Designing a Minibinder for a Halobacterial Hsp20 Chaperone

A protein surface built from β-strands and their connecting loops poses a mixed chemical problem. Its exposed backbone needs precisely placed hydrogen-bond partners, its nonpolar side chains need a complementary shape, and its charged groups give up water only at a cost. The target here, an Hsp20 type chaperone from Halobacteria, presented such a surface to a 71-residue minibinder.

Target sequence: MSDLRKFGESAANAVLERVGRGVSQMQEYKPLAYDLLESEDAYLVVFDAPGARAEDVQVRFLDGEVEIRIDRFRDFHEGFEMRFPGRGLTLSGSAALPSDAAVEAAEGTATVNKNGTLEIRIPKDGRASDIAVTEQADEEETRDEEETTPDEASEDGFGDVDGRDA

Starting binder sequence: MTVREKIVEALKERGLDVSIDEVEFNTFPVKDEDSPYTYQNAWFDDDEAYYQIRAAKIGDEYKFKLYRRPN

All structures and binding changes came from computational prediction, and none was measured experimentally. Each round made substitutions in the best binder so far, called the parent sequence.

1. The first round changed phenylalanine 28 to leucine and arginine 54 to leucine. Phe28, in a loop, had nestled among target Val59, Phe61, Ala105, Gly108, Thr109, Ile120 and Ile122, while Arg54, on strand 3, had bonded to the target's Glu55 backbone and paired with its Asp56. The variant was predicted to bind more weakly. In a shifted pose, Leu28 reached only Val59, Phe61 and Gly108 of that pocket, and Leu54 merely rested against target Glu55. Poorer filling, lost polar bonds or both could have been responsible.

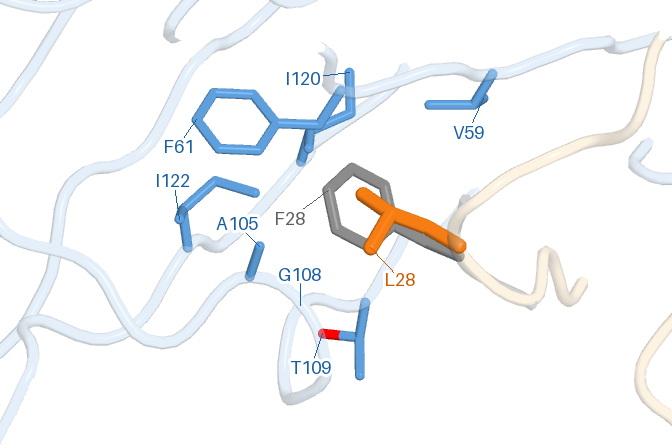
Phenylalanine 28 to leucine near target Val59, Phe61 and Ile120, with the old side chain gray, the new one orange and target residues blue. In every panel, a dashed line is a polar contact in that particular model; only those that persist from model to model count as bonds in the text.

2. This round changed phenylalanine 28 to leucine, valine 30 to aspartate, glutamate 33 to glutamine and tyrosine 39 to tryptophan. Phe28 had filled the pocket, Val30 had touched target Ala54, Val57 and Ala110, Glu33 had lain along target Val112 to Lys114, and Tyr39 had covered target Ala54 and Glu55. The set was predicted to weaken binding greatly. The binder could not be placed reliably, so its contacts were unknown, although putting a charge against a nonpolar patch was one plausible cost.

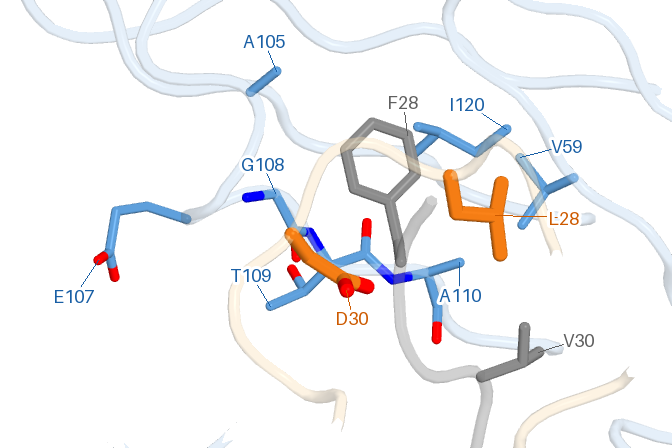
Phenylalanine 28 to leucine and valine 30 to aspartate, overlaid on the parent pose near target Val59, Ala110 and Ile120.

3. On strand 3, the substitution was glutamine 52 to phenylalanine. Gln52 had only grazed target Gln58 and Asp71. This design was predicted to bind more tightly and became the parent sequence. The ring lay against target Asp56 and Gln58, suggesting that a broad, flat side chain could pack usefully even on polar residues.

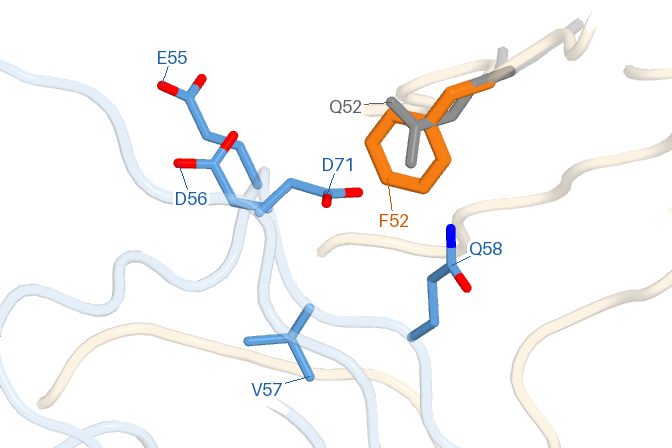
Glutamine 52 to phenylalanine beside target Asp56, Gln58 and Asp71.

4. Next came lysine 31 to isoleucine, glutamate 33 to serine, tryptophan 43 to arginine and arginine 69 to glutamate. Lys31 and Glu33 had paired with the target backbone at Ala110 and Val112, Trp43 had leaned on target Gln58 and Arg60, and binder Arg69 had stood near the target's own Arg69. Much weaker binding was predicted. The backbone pairing survived, but Ser33 lost target Asn113 and Lys114, and Arg43 left target Arg60 and approached target Arg69. Any relief from removing one like-charge pair may have been outweighed by the new pair and the lost packing.

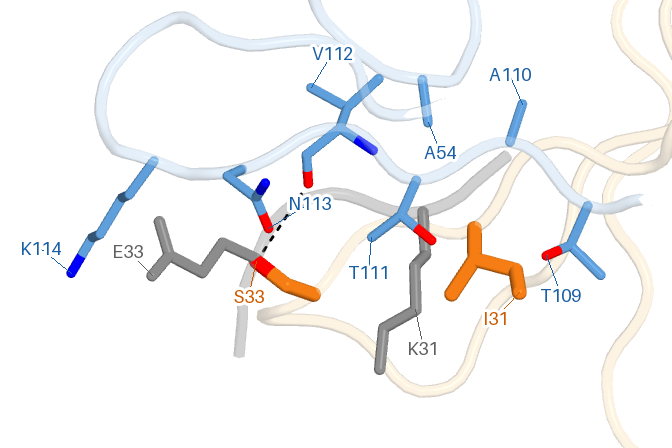
Lysine 31 to isoleucine and glutamate 33 to serine along target Thr109 to Lys114.

5. The fifth round combined lysine 31 to arginine, glutamate 33 to aspartate, tyrosine 39 to leucine and tryptophan 43 to glutamate. The first two residues had supplied backbone pairing, while on strand 2 Tyr39 had covered target Ala54 and Glu55, and Trp43 target Gln58 and Arg60. The combination was predicted to weaken binding. Although the pose moved, Arg31, Asp33 and Leu39 largely kept the old contacts. Glu43 formed a salt bridge with target Arg69 but sat near target Asp71 and lacked the ring's packing, possibly a poor exchange.

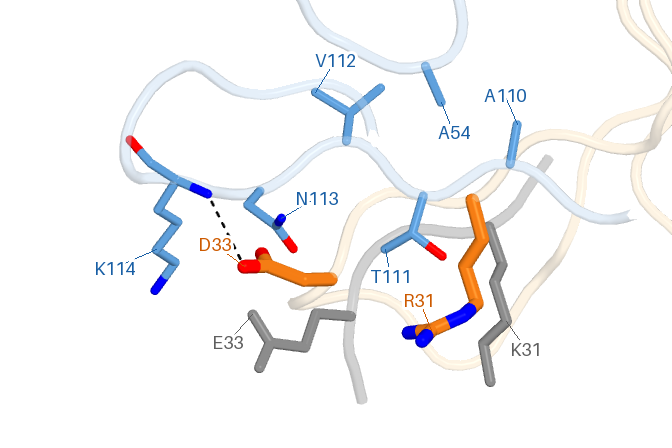
Glutamate 33 to aspartate and lysine 31 to arginine near target Ala110 to Lys114, with the parent overlaid on the new pose.

6. The substitutions here were valine 8 to isoleucine, threonine 27 to isoleucine, serine 35 to aspartate and aspartate 45 to glutamate. Only Thr27 had steadily engaged the target, bonding to the backbone of its Val59 and Phe61 and touching its Arg60. Predicted binding was essentially unchanged, and the parent sequence was retained. Ile27 lost target Phe61 but reached target Ala105 and Ala106, while binder Pro29 lost its backbone bond to target Ala110. The gains and losses may have cancelled.

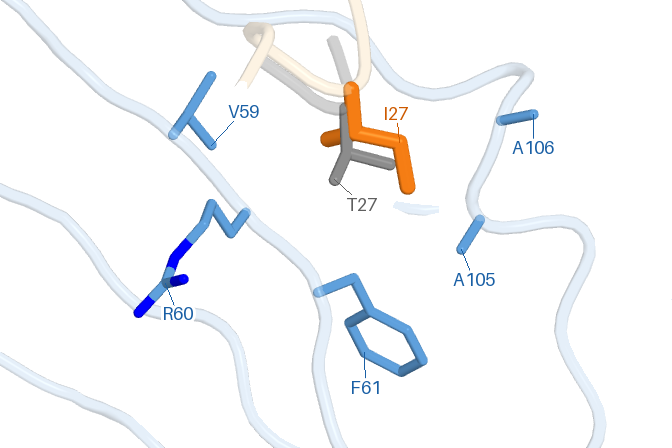
Threonine 27 to isoleucine among target Val59, Arg60, Ala105 and Ala106.

7. This round changed glutamate 24 to tyrosine and tyrosine 50 to asparagine. Glu24, in a loop, had formed a salt bridge with target Arg60, and Tyr50, on strand 3, a hydrogen bond with target Gln58. The resulting binder was predicted to bind more weakly. In the altered pose, Tyr24 touched Arg60 without balancing its charge, Asn50 scarcely reached the target, and binder Phe52 slid from target Asp56 and Gln58 to Asp71. Either lost polar interaction might have helped to position the binder.

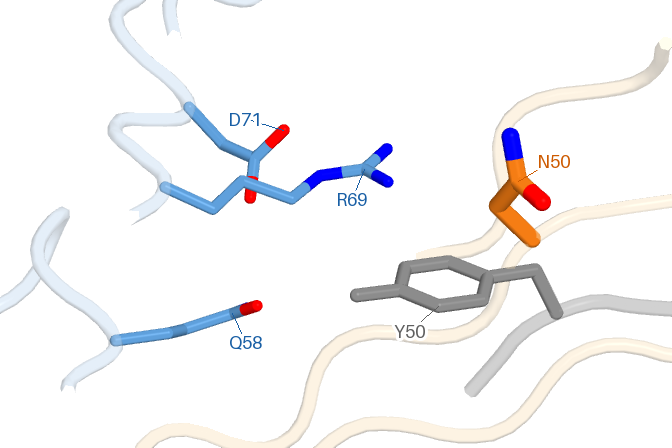
Tyrosine 50 to asparagine near target Gln58, Arg69 and Asp71.

8. Two aromatic substitutions followed, phenylalanine 28 to tyrosine and tryptophan 43 to tyrosine. Phe28 had occupied the pocket, and Trp43 had spanned target Gln58 and Arg60. Together they were predicted to weaken binding. Tyr28 kept the pocket contacts and added a hydrogen bond to the target's Ala105 backbone, whereas Tyr43 no longer reached Arg60. Burying a hydroxyl may have cost more than its bond repaid, or the smaller ring at 43 may have covered too little.

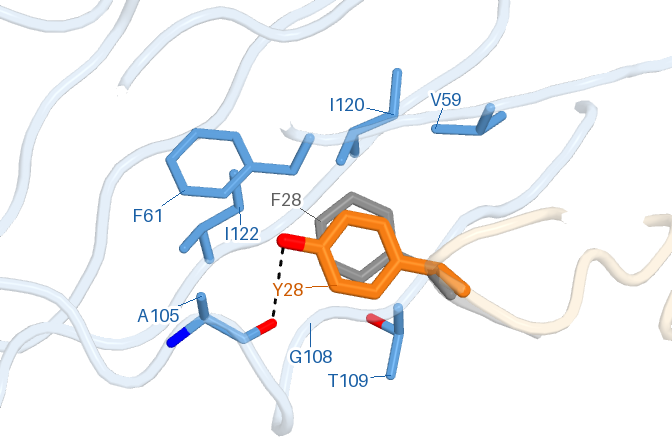
Phenylalanine 28 to tyrosine among target Phe61, Ala105, Ile120 and Ile122.

9. The ninth round changed asparagine 26 to isoleucine, valine 30 to phenylalanine, lysine 31 to arginine and arginine 54 to tyrosine. Asn26 had bonded to the target backbone at Val57 and Val59, and Lys31 at Ala110 and Val112. Val30 had sat on its nonpolar patch, and Arg54 had paired with target Glu55 and Asp56. Binding was predicted to be far weaker, and no dependable arrangement of the complex emerged. Lost polar bonds and crowding at position 30 were possible causes.

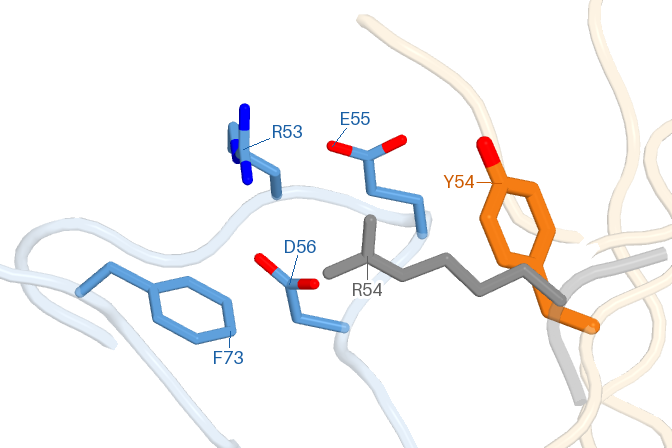
Arginine 54 to tyrosine, overlaid on the parent pose near target Arg53, Glu55 and Asp56.

10. The next set was methionine 1 to proline, threonine 27 to alanine, lysine 57 to glutamine and tyrosine 67 to phenylalanine. Of these, only Thr27 had made lasting contact, along target Val59 to Phe61. The set was predicted to strengthen binding and was carried forward whole. The pose shifted, and Ala27 kept the backbone bond to target Val59 and the packing on Arg60 and Phe61, without the hydrogen bond to Phe61. The threonine hydroxyl thus seemed dispensable, but the contacts did not explain the gain.

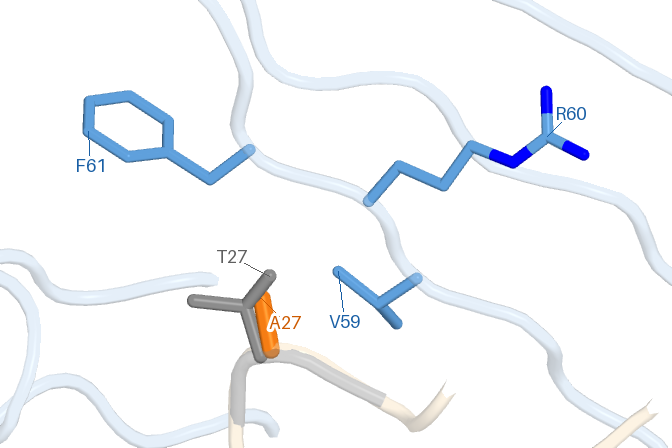
Threonine 27 to alanine beside target Val59, Arg60 and Phe61, with the parent overlaid on the new pose.

11. On strand 4, lysine 65 to glutamate reversed the charge of a residue with no stable target contact. Predicted binding stayed about level, and the substitution was not kept. Glu65 lay near target Glu55, but any repulsion appeared to matter little.

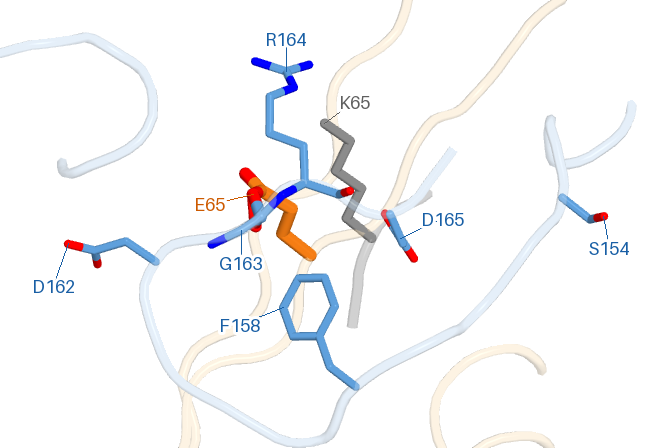
Lysine 65 to glutamate, shown with target Phe158, Asp162 and Arg164.

12. This round changed valine 3 to lysine, tyrosine 50 to leucine, arginine 54 to asparagine and glutamine 57 to aspartate. Tyr50 had bonded to target Gln58 and Arg54 to target Glu55 and Asp56, while the others had lain outside the interface. The variant was predicted to bind much more weakly. The binder shifted, Leu50 only brushed target Arg69, and Asn54 held the Glu55 backbone but could form no salt bridges. These polar losses probably contributed, though their shares could not be separated.

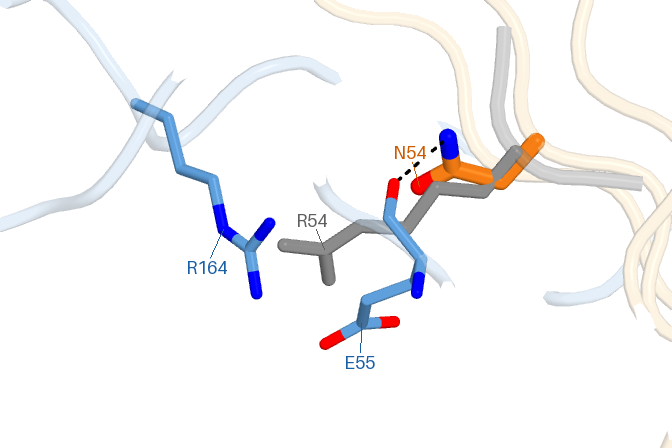
Arginine 54 to asparagine near target Glu55 and Arg164, with the parent overlaid on the new pose.

13. In the binder's helix, arginine 14 to phenylalanine replaced a residue without persistent target contacts. The prediction showed no appreciable change in binding, so the parent sequence stood. Phe14 likewise found no partner, and a renewed contact between binder Phe52 and target Asp56 apparently added little.

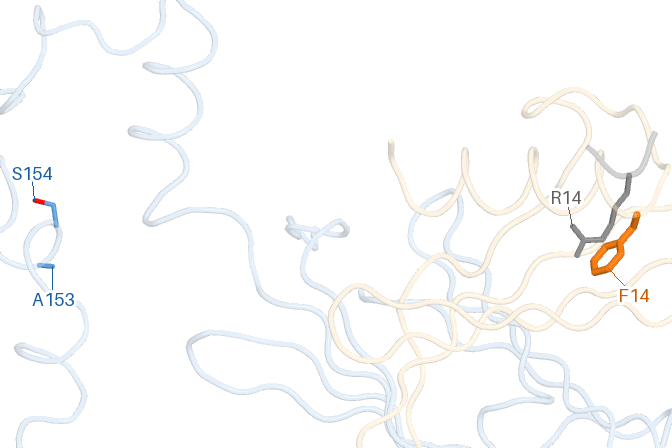
Arginine 14 to phenylalanine, shown with target Ala153 and Ser154.

14. On strand 3, isoleucine 58 to lysine altered another residue outside the interface. This variant was predicted to bind about as tightly as the parent sequence and was set aside. Lys58 did not engage the target either, which probably explained the tolerance.

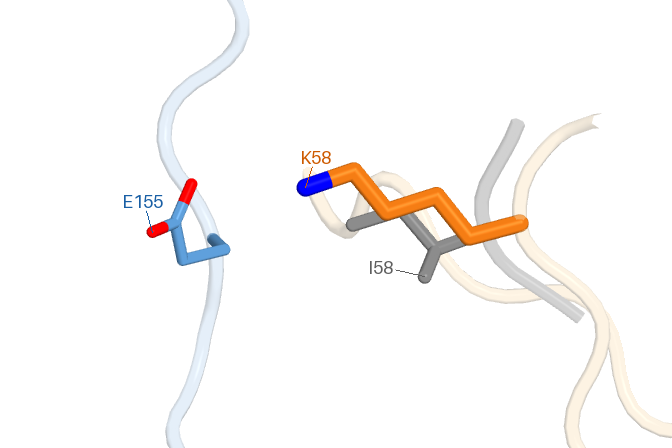
Isoleucine 58 to lysine, shown with target Glu155 and the parent overlaid on the new pose.

15. Arginine 14 to phenylalanine was then combined with glutamine 40 to threonine, on strand 2. Neither original residue had held a steady target contact. The pair was predicted to strengthen binding, and both entered the parent sequence. The new residues also stayed off the target, but in the shifted pose binder Glu24 packed against target Arg60 and binder Tyr39 bonded to target Glu55. Since Phe14 alone had been neutral, Thr40 probably acted indirectly, by itself or with Phe14, perhaps through threonine's preference for β-strands.

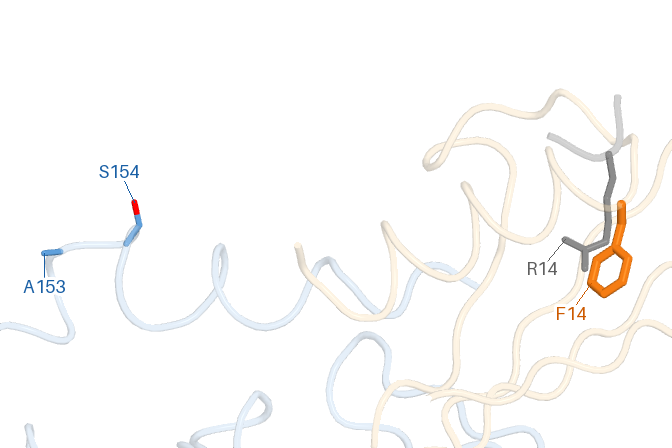
Arginine 14 to phenylalanine, drawn with target Ala153 and Ser154.

16. This round changed asparagine 26 to serine and phenylalanine 52 to histidine. Asn26 had bridged the target backbone at Val57 and Val59, and Phe52 had rested on target Gln58. The substitutions were predicted to weaken binding sharply. Ser26 held only Val59, His52 made only glancing contact, and binder Tyr39 and Asn41 lost hydrogen bonds to target Glu55. Serine was probably too short to replace the amide, and the smaller, more polar ring may have packed less well.

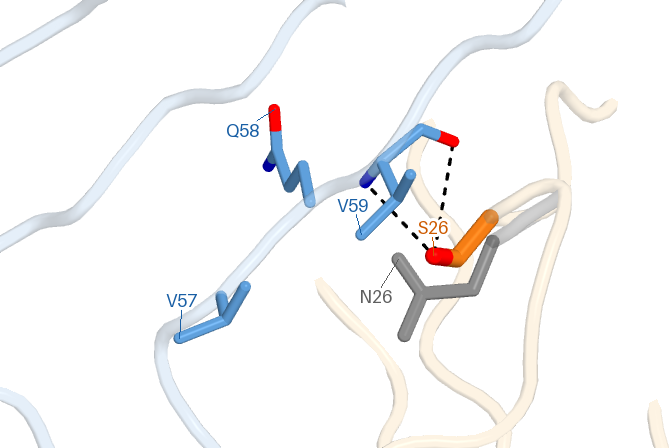
Asparagine 26 to serine beside target Val57, Gln58 and Val59, with the parent overlaid on the new pose.

The best design came from round 15 and was predicted to bind far more tightly than the starting binder. It carried Pro1, Phe14, Ala27, Thr40, Phe52, Gln57 and Phe67.

Final binder sequence: PTVREKIVEALKEFGLDVSIDEVEFNAFPVKDEDSPYTYTNAWFDDDEAYYFIRAAQIGDEYKFKLFRRPN

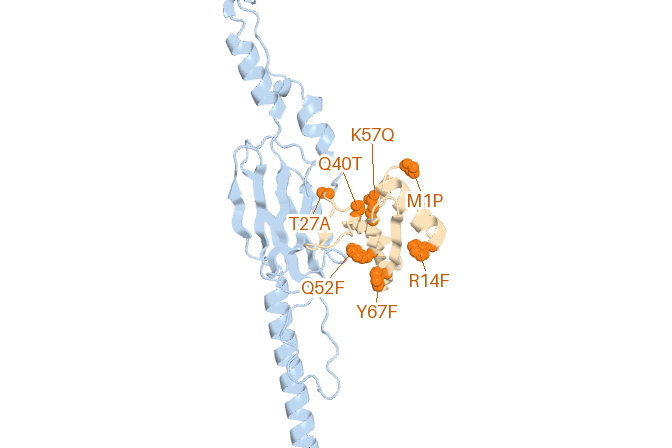
The final complex, with the target pale blue, the binder pale orange and side chains that differ from the start as orange spheres.

For this target, the predictions favored a binder whose residues 27 to 33 paired with the target backbone at Val59, Ala110 and Val112, placing phenylalanine at 28 in the nonpolar pocket and a compact valine at 30. Alanine sufficed at 27. The favored polar partners were Asn26 for the target backbone, Glu24 for target Arg60, Tyr50 for target Gln58 and Arg54 for target Glu55 and Asp56. Broad rings, Trp43 and Phe52, suited the surface around target Gln58, although only the benefit of Phe52 was shown by a single substitution. The predictions disfavored combinations that shrank these rings, removed those polar partners, made position 28 smaller or more polar, or put charge or bulk at 30.